# Substitutions in a minibinder against a DUF2507 protein

The target is a DUF2507 domain-containing protein from Bacillaceae.

Target sequence: MVPMFAYELLRDILIPEMLGKDTDEISYWVGKHIARTFPLLSVEEISSFFKEAAWGHLELVEQNKKEMKLELTGEIVERRLLMHDEPSFRLEAGFIAEQIQSQKNIITEAHEEIAKRKKKVYFIVRWDLKDHVQGEI

Starting binder sequence: MKYTDEEFDEMEEKLIKMFLKYVEENGSATPLQIEIFKAALEAIFDILKEGHPGADYIIRWLESQ

In silico complex, binder last:
Amino acid sequence: MVPMFAYELLRDILIPEMLGKDTDEISYWVGKHIARTFPLLSVEEISSFFKEAAWGHLELVEQNKKEMKLELTGEIVERRLLMHDEPSFRLEAGFIAEQIQSQKNIITEAHEEIAKRKKKVYFIVRWDLKDHVQGEI
Amino acid sequence: MKYTDEEFDEMEEKLIKMFLKYVEENGSATPLQIEIFKAALEAIFDILKEGHPGADYIIRWLESQ
Repeated sequence: MVPMFAYELLRDILIPEMLGKDTDEISYWVGKHIARTFPLLSVEEISSFFKEAAWGHLELVEQNKKEMKLELTGEIVERRLLMHDEPSFRLEAGFIAEQIQSQKNIITEAHEEIAKRKKKVYFIVRWDLKDHVQGEI
Repeated sequence: MKYTDEEFDEMEEKLIKMFLKYVEENGSATPLQIEIFKAALEAIFDILKEGHPGADYIIRWLESQ
């Protein structure tokens, strides 16, 4: 529970209380910042990072030319869904979006869909093949 | 701007110290988990330094600890 106290305090208490209606937008940006601090080279590495960070079990469940769908499960996810009425997963969405954007070099966005009855969270990650990232490599 | 950059840095350092103290007293965190926590705080404090009103909340919370 040690990472859980500081993690839960930050994620589920301080951030919503500090930021109010800005919580989702800022959490998304925070997730992108973390991703830039820890750049990863594949979806498999993203899944391993989620495990090591104690964010949960992340698995790719569908992918096509324009999007992918990831599934987040595990005891930590179930605890957050049980203990909080509407826990935010925007930070995780931002992290995933930034990682996929860097890997594909295409502007990428993500959103989450909480399946509370199934005790799961889905991330829908989308990119547009016309929107390449303008950065240097 | 209600707080200086130095005051924000002190707030951030205090939160990191509280996290590390909790880890020492009640369990453990891996080095990666510590670095993730620090990266998240860095992002949040960058936003607070731009004048977000959430700075008032975190100061009151820290004073109550």

All structures and binding outcomes here are computed predictions, with no measurements behind them.

## G27I

Q: G27I: keep or toss, binding-wise?

A: Toss; predicted binding worsens. Binder Gly27 sits in a loop with no stable target contact, and isoleucine only grazes target Ala6. Binder Ala43 also loses target Trp29. A branched side chain may suit this loop less well than flexible glycine.

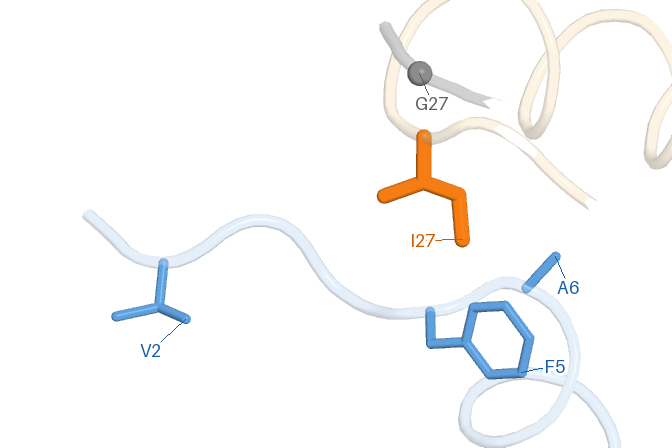
G27I near target Phe5 and Ala6, with the old residue gray, the new one orange and target residues blue. Dashes in these pictures mark polar contacts in a single prediction; some don't hold up in repeat predictions, and the text doesn't count them.

## V23R

Q: True or false: V23R would cost the binder some of its binding.

A: False; modelled binding is retained. Neither valine nor arginine at this helix 1 position steadily engages the target, which may explain the tolerance. The starting design remains the current lead.

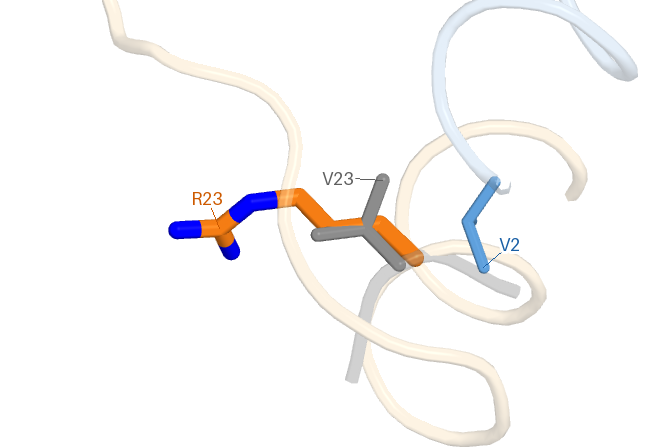
V23R with target Val2.

## F19Y/Y57N

Q: Should F19Y/Y57N be avoided?

A: No, it boosts predicted binding and becomes the current lead. In helix 1, binder Tyr19 rests against target Ala6, as phenylalanine did. In helix 3, binder Tyr57 lay against target Glu17 and Met18; asparagine keeps the Met18 contact and adds a hydrogen bond to its backbone. Binder Tyr22, Phe37 and Ala40 also gain contacts with target leucines. The new bond plausibly helps, but this mutant cannot separate the substitutions.

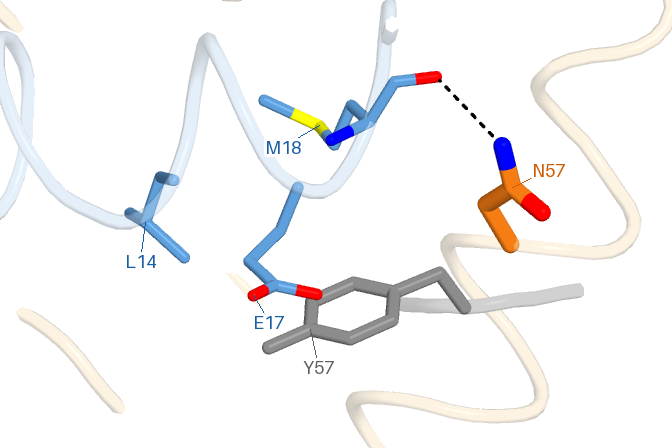
Y57N beside target Glu17 and Met18.

## Y22E

Q: How does Y22E fare compared with the current lead?

A: It is predicted to fare about equally, and is not adopted. Binder Tyr22 in helix 1 covers target Phe5 and Leu9, and glutamate gives up both. Gains elsewhere may compensate, including a hydrogen bond from binder Asn57 to the backbone of target Glu17.

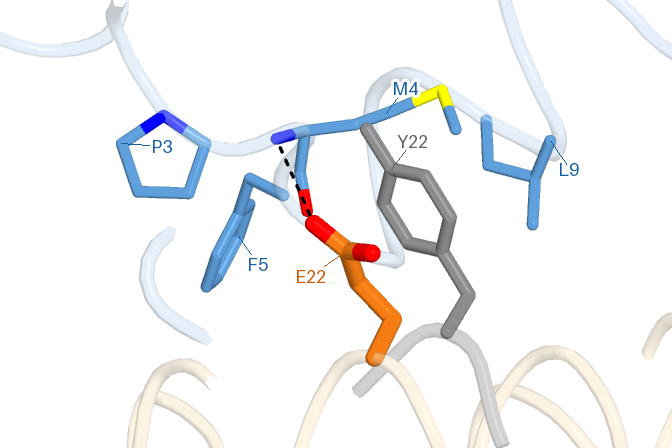
Y22E near target Phe5 and Leu9.

## V23M/F37W

Q: V23M/F37W: keep or toss?

A: Toss; computed binding worsens. Binder Met23 meets target Ala6 more fully than valine, and binder Trp37 in helix 2 keeps phenylalanine's contacts with target Leu10 and Leu14. Losses elsewhere include the hydrogen bond from binder Glu42 to target His33. Added bulk at either position may shift the binder.

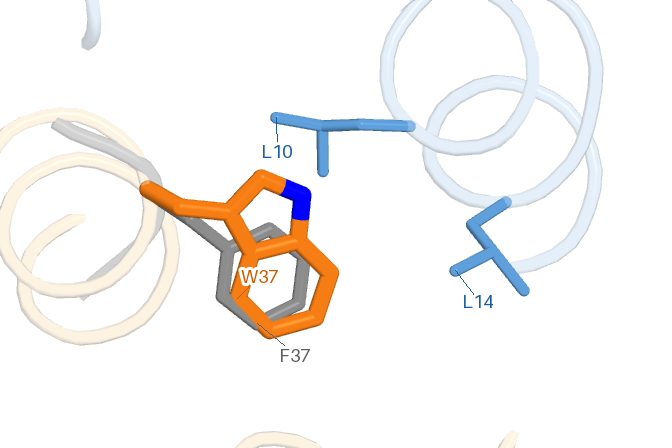
F37W beside target Leu10 and Leu14.

## W61L

Q: True or false: W61L would cost the binder some binding.

A: False; it gains predicted binding and is carried forward. Binder Trp61 in helix 3 leans on target Leu14 and Glu17, whereas leucine only brushes Leu14. Elsewhere, binder Tyr19 moves from target Ala6 to Leu9, binder Thr30 meets target Pro3, and binder Gln33 switches its hydrogen bond from the backbone of target Glu52 to that of Pro3. The smaller side chain may let the binder settle differently.

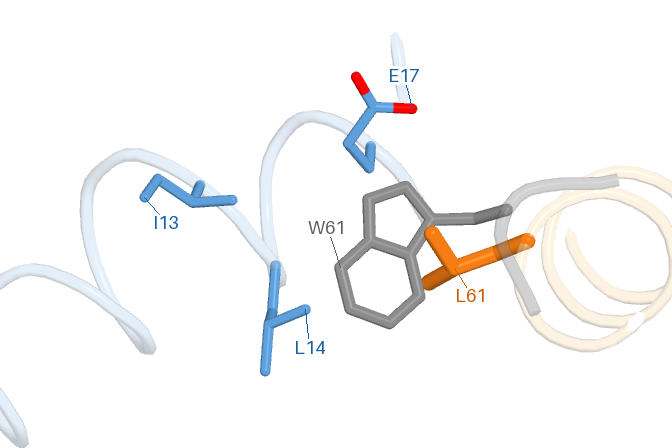
W61L near target Leu14 and Glu17.

## E42R/N57E

Q: Should E42R/N57E be avoided?

A: Yes, predicted binding drops sharply. Binder Glu42 in helix 2 hydrogen-bonds to target His33, while arginine finds no lasting partner. Binder Glu57 touches target Glu17 and Met18, but its carboxylate cannot donate a hydrogen bond as asparagine can, and it brings like charges together. Either substitution, or both, could be responsible.

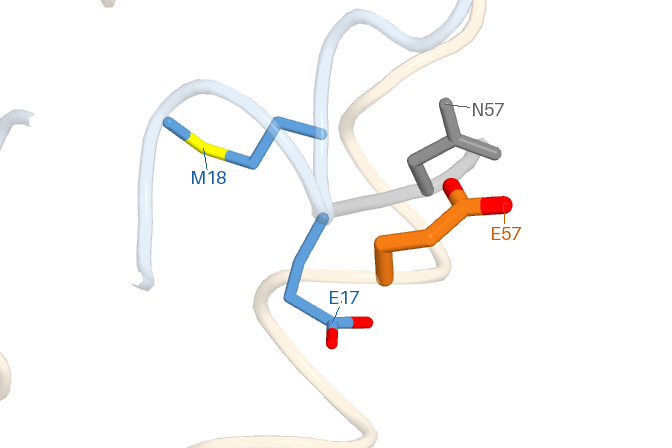
N57E beside target Glu17 and Met18.

## N57Y

Q: How does N57Y fare compared with the current lead?

A: It fares worse in the prediction. Restoring the binder's original tyrosine gives contact with target Glu17 and Met18 but removes the hydrogen bond to the Met18 backbone. Because this mutant isolates position 57, it suggests that asparagine contributed to the earlier gain from F19Y/Y57N.

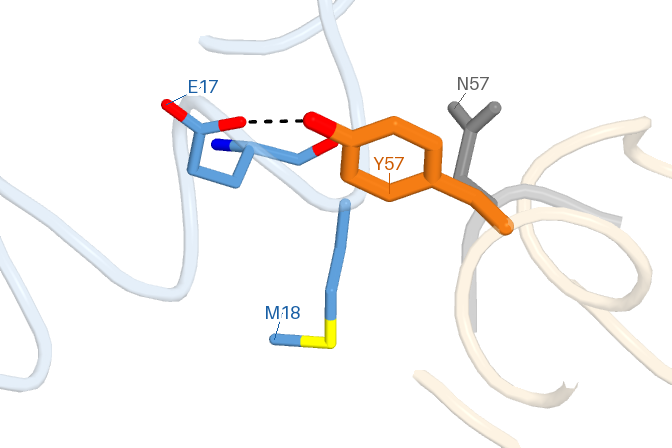
N57Y beside target Glu17 and Met18.

## H52Y

Q: H52Y: keep or toss, binding-wise?

A: Either. Predicted binding is essentially unaffected, and the current lead stays. The binder's loop residue His52 hydrogen-bonds to target Asp22 and touches target Ile26, while tyrosine merely skims Ile26. A new hydrogen bond from binder Tyr19 to the backbone of target Ala6 may help offset the loss.

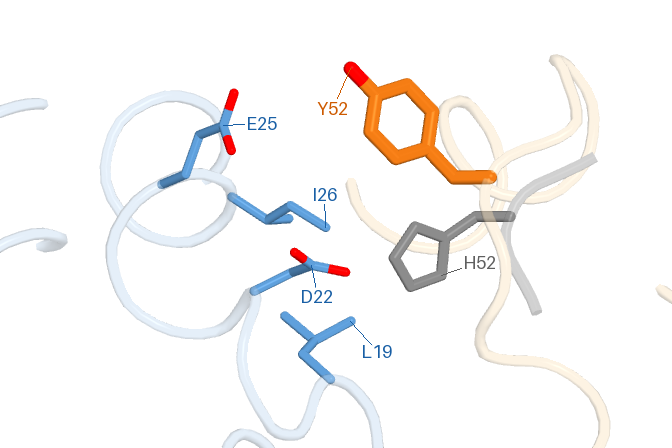
H52Y near target Asp22 and Ile26.

## V23W/N26F

Q: True or false: V23W/N26F would weaken binding.

A: True, some modelled binding is lost. In the current lead, Val23 and Asn26 of helix 1 both touch target Phe5. Neither aromatic replacement does, although binder Trp23 keeps target Ala6. The large rings may fit this patch poorly, but their separate effects are unknown.

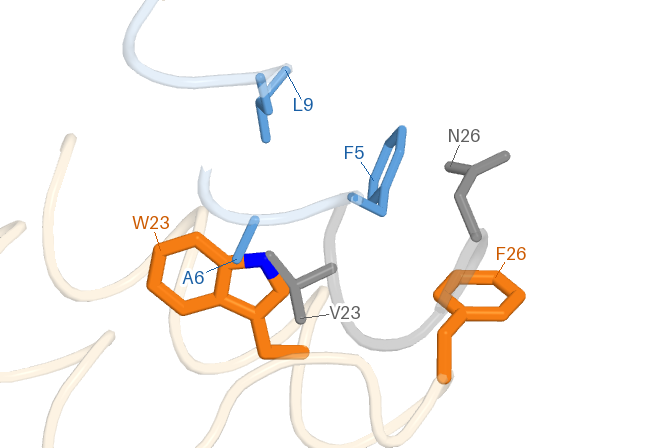
V23W/N26F near target Phe5, Ala6 and Leu9.

## V23F/L32F

Q: Should V23F/L32F be avoided?

A: Yes, computed binding drops. Binder Phe23 trades target Phe5 for Leu9. In helix 2, binder Phe32 keeps leucine's contacts with target Phe38, Phe49 and Glu52 and adds Ala53. Meanwhile, binder Tyr22, Asn26 and Thr30 lose contacts near the target's N-terminus, suggesting that one or both rings displace their neighbours.

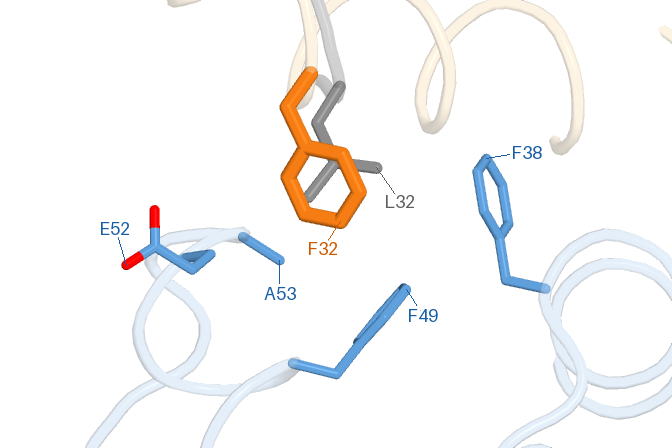
L32F among target Phe38, Phe49, Glu52 and Ala53.

## N57F

Q: Briefly, how does N57F compare with the current lead?

A: It is expected to bind worse. Like tyrosine, binder Phe57 lies against target Glu17 and Met18 without asparagine's hydrogen bond to the backbone. Aromatic surface again seems a poor exchange for that polar contact.

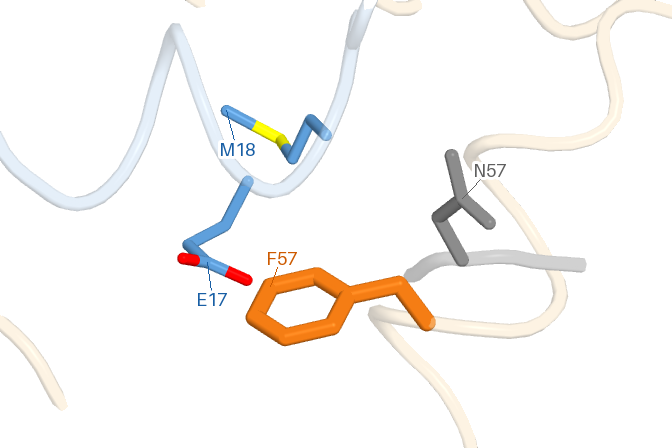
N57F beside target Glu17 and Met18.

## Y19I/L32F

Q: Y19I/L32F: keep or toss?

A: Toss; predicted binding worsens greatly. Binder Ile19 keeps target Leu9 and adds Leu14, and binder Phe32 again adds target Ala53. However, binder Thr30 and Gln33 both let go of target Pro3, and Gln33 bonds to the backbone of target Glu52 instead. The local gains may come at the expense of overall fit.

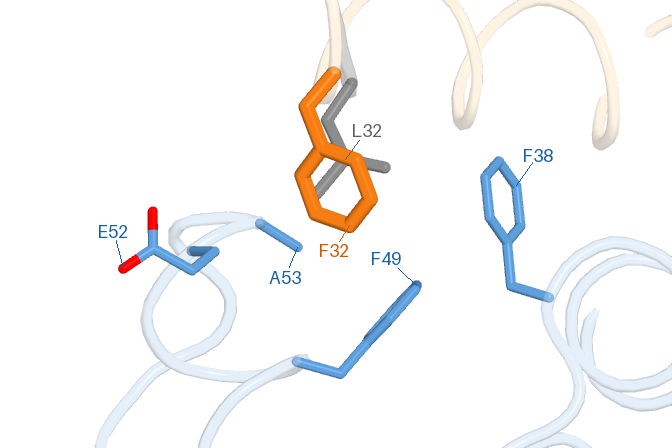
L32F with target Phe38, Phe49, Glu52 and Ala53.

## T30I/N57M

Q: True or false: T30I/N57M would cost the binder some binding.

A: True, predicted binding falls. The binder's loop residue 30 touches target Pro3 as either threonine or isoleucine. Binder Met57 only grazes target Glu17 and Met18, without the hydrogen bond. That loss fits the other replacements of Asn57, though T30I may contribute too.

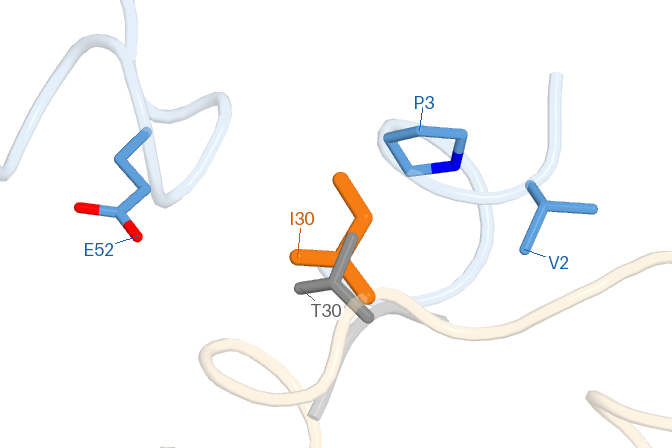
T30I near target Val2, Pro3 and Glu52.

## L32F

Q: Should L32F on its own be avoided?

A: Yes, modelled binding drops. The ring adds target Ala53 to leucine's contacts, but binder Thr30 and Gln33 lose target Pro3, so phenylalanine may be too bulky here. This could account for the V23F/L32F result, while the larger drop with Y19I/L32F suggests that Y19I adds a cost in that pairing.

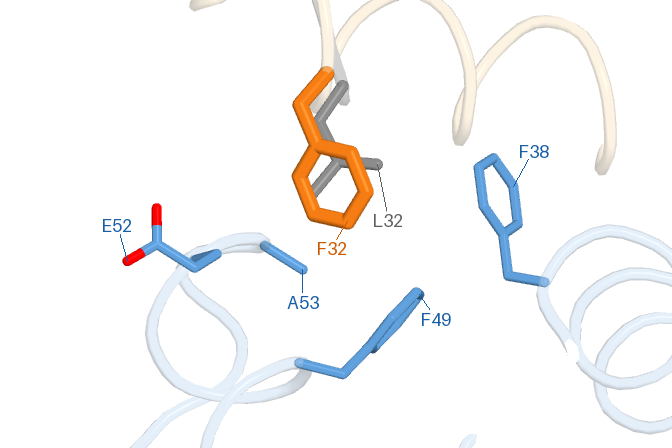
L32F beside target Phe38, Phe49, Glu52 and Ala53.

## L32K

Q: How does L32K fare compared with the current lead?

A: It is predicted to fare far worse. Binder Lys32 still touches target Phe38, Phe49 and Glu52, but holding a charge against the aromatic rings is probably costly, even with a glutamate nearby. Binder Thr30 and Gln33 again lose target Pro3.

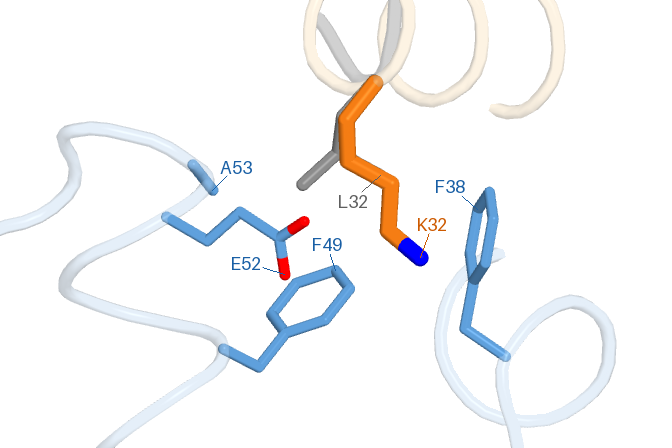
L32K among target Phe38, Phe49 and Glu52.

## A29V

Q: A29V: keep or toss, binding-wise?

A: Keep; predicted binding improves, and this becomes the current lead. The binder's loop residue Ala29 only skims target Pro3 and Ala6, whereas valine sits firmly against Ala6. With other contacts unchanged, the modestly larger side chain probably fills a small hydrophobic gap.

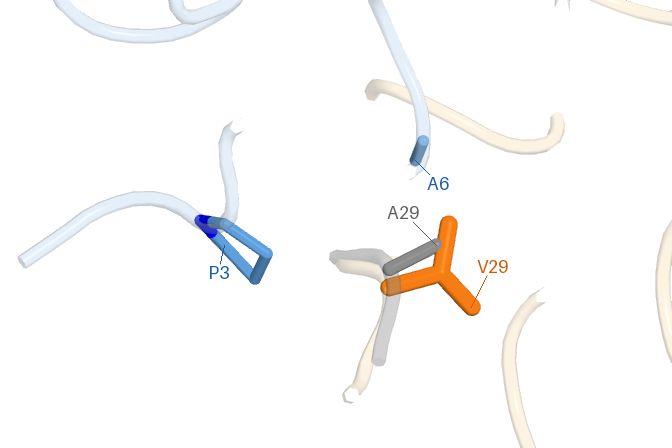
A29V beside target Pro3 and Ala6.

## N26H/I36V

Q: True or false: N26H/I36V would weaken binding.

A: True, computed binding declines. Binder His26 keeps asparagine's contact with target Phe5. In helix 2, shortening binder Ile36 to valine retains target Phe38 and Phe49 and adds Ile34, but loses Ala53 and Trp55. Valine may underfill this hydrophobic pocket, although neither substitution is tested alone.

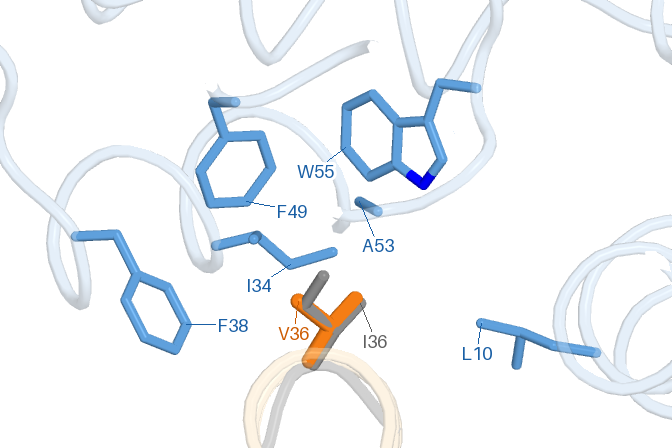
I36V among target Ile34, Phe38, Phe49, Ala53 and Trp55.

## What this target wants from a binder

The best design overall carries F19Y/A29V/Y57N/W61L. It is predicted to bind far better than the start, with a confidently modelled interface.

Final binder sequence: MKYTDEEFDEMEEKLIKMYLKYVEENGSVTPLQIEIFKAALEAIFDILKEGHPGADNIIRLLESQ

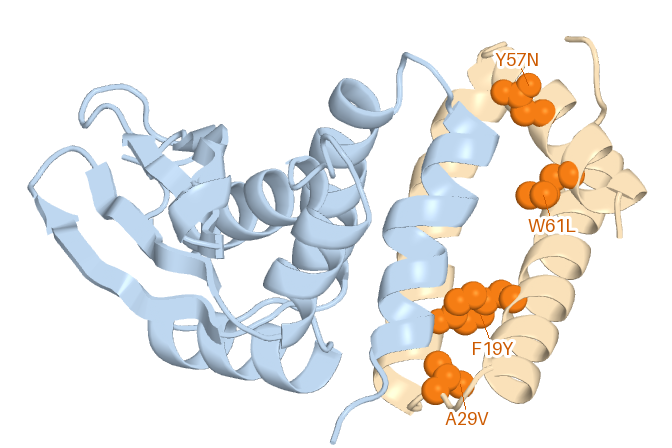
The final complex, with the target pale blue, the binder pale orange and side chains that differ from the start as orange spheres.

The predictions favor aliphatic side chains against target Phe38 and Phe49: leucine at binder position 32 and, less certainly, isoleucine at 36. Further along helix 2, binder Phe37 covers target Leu10 and Leu14, and binder Glu42 hydrogen-bonds to target His33, though both are varied only in paired substitutions.

In helix 3, they favor asparagine at 57, bonding to the backbone of target Met18, and leucine over tryptophan at 61. Near the target's N-terminus, they favor binder Val29 against target Ala6, with binder Thr30 and Gln33 holding target Pro3 and binder Tyr19 on target Leu9.

Binder positions 22, 23 and 52 each tolerate the substitution tried there alone. The predictions argue against phenylalanine or lysine at 32, aromatic rings at 57, isoleucine in place of Gly27 and, on paired evidence only, large hydrophobic residues at 23.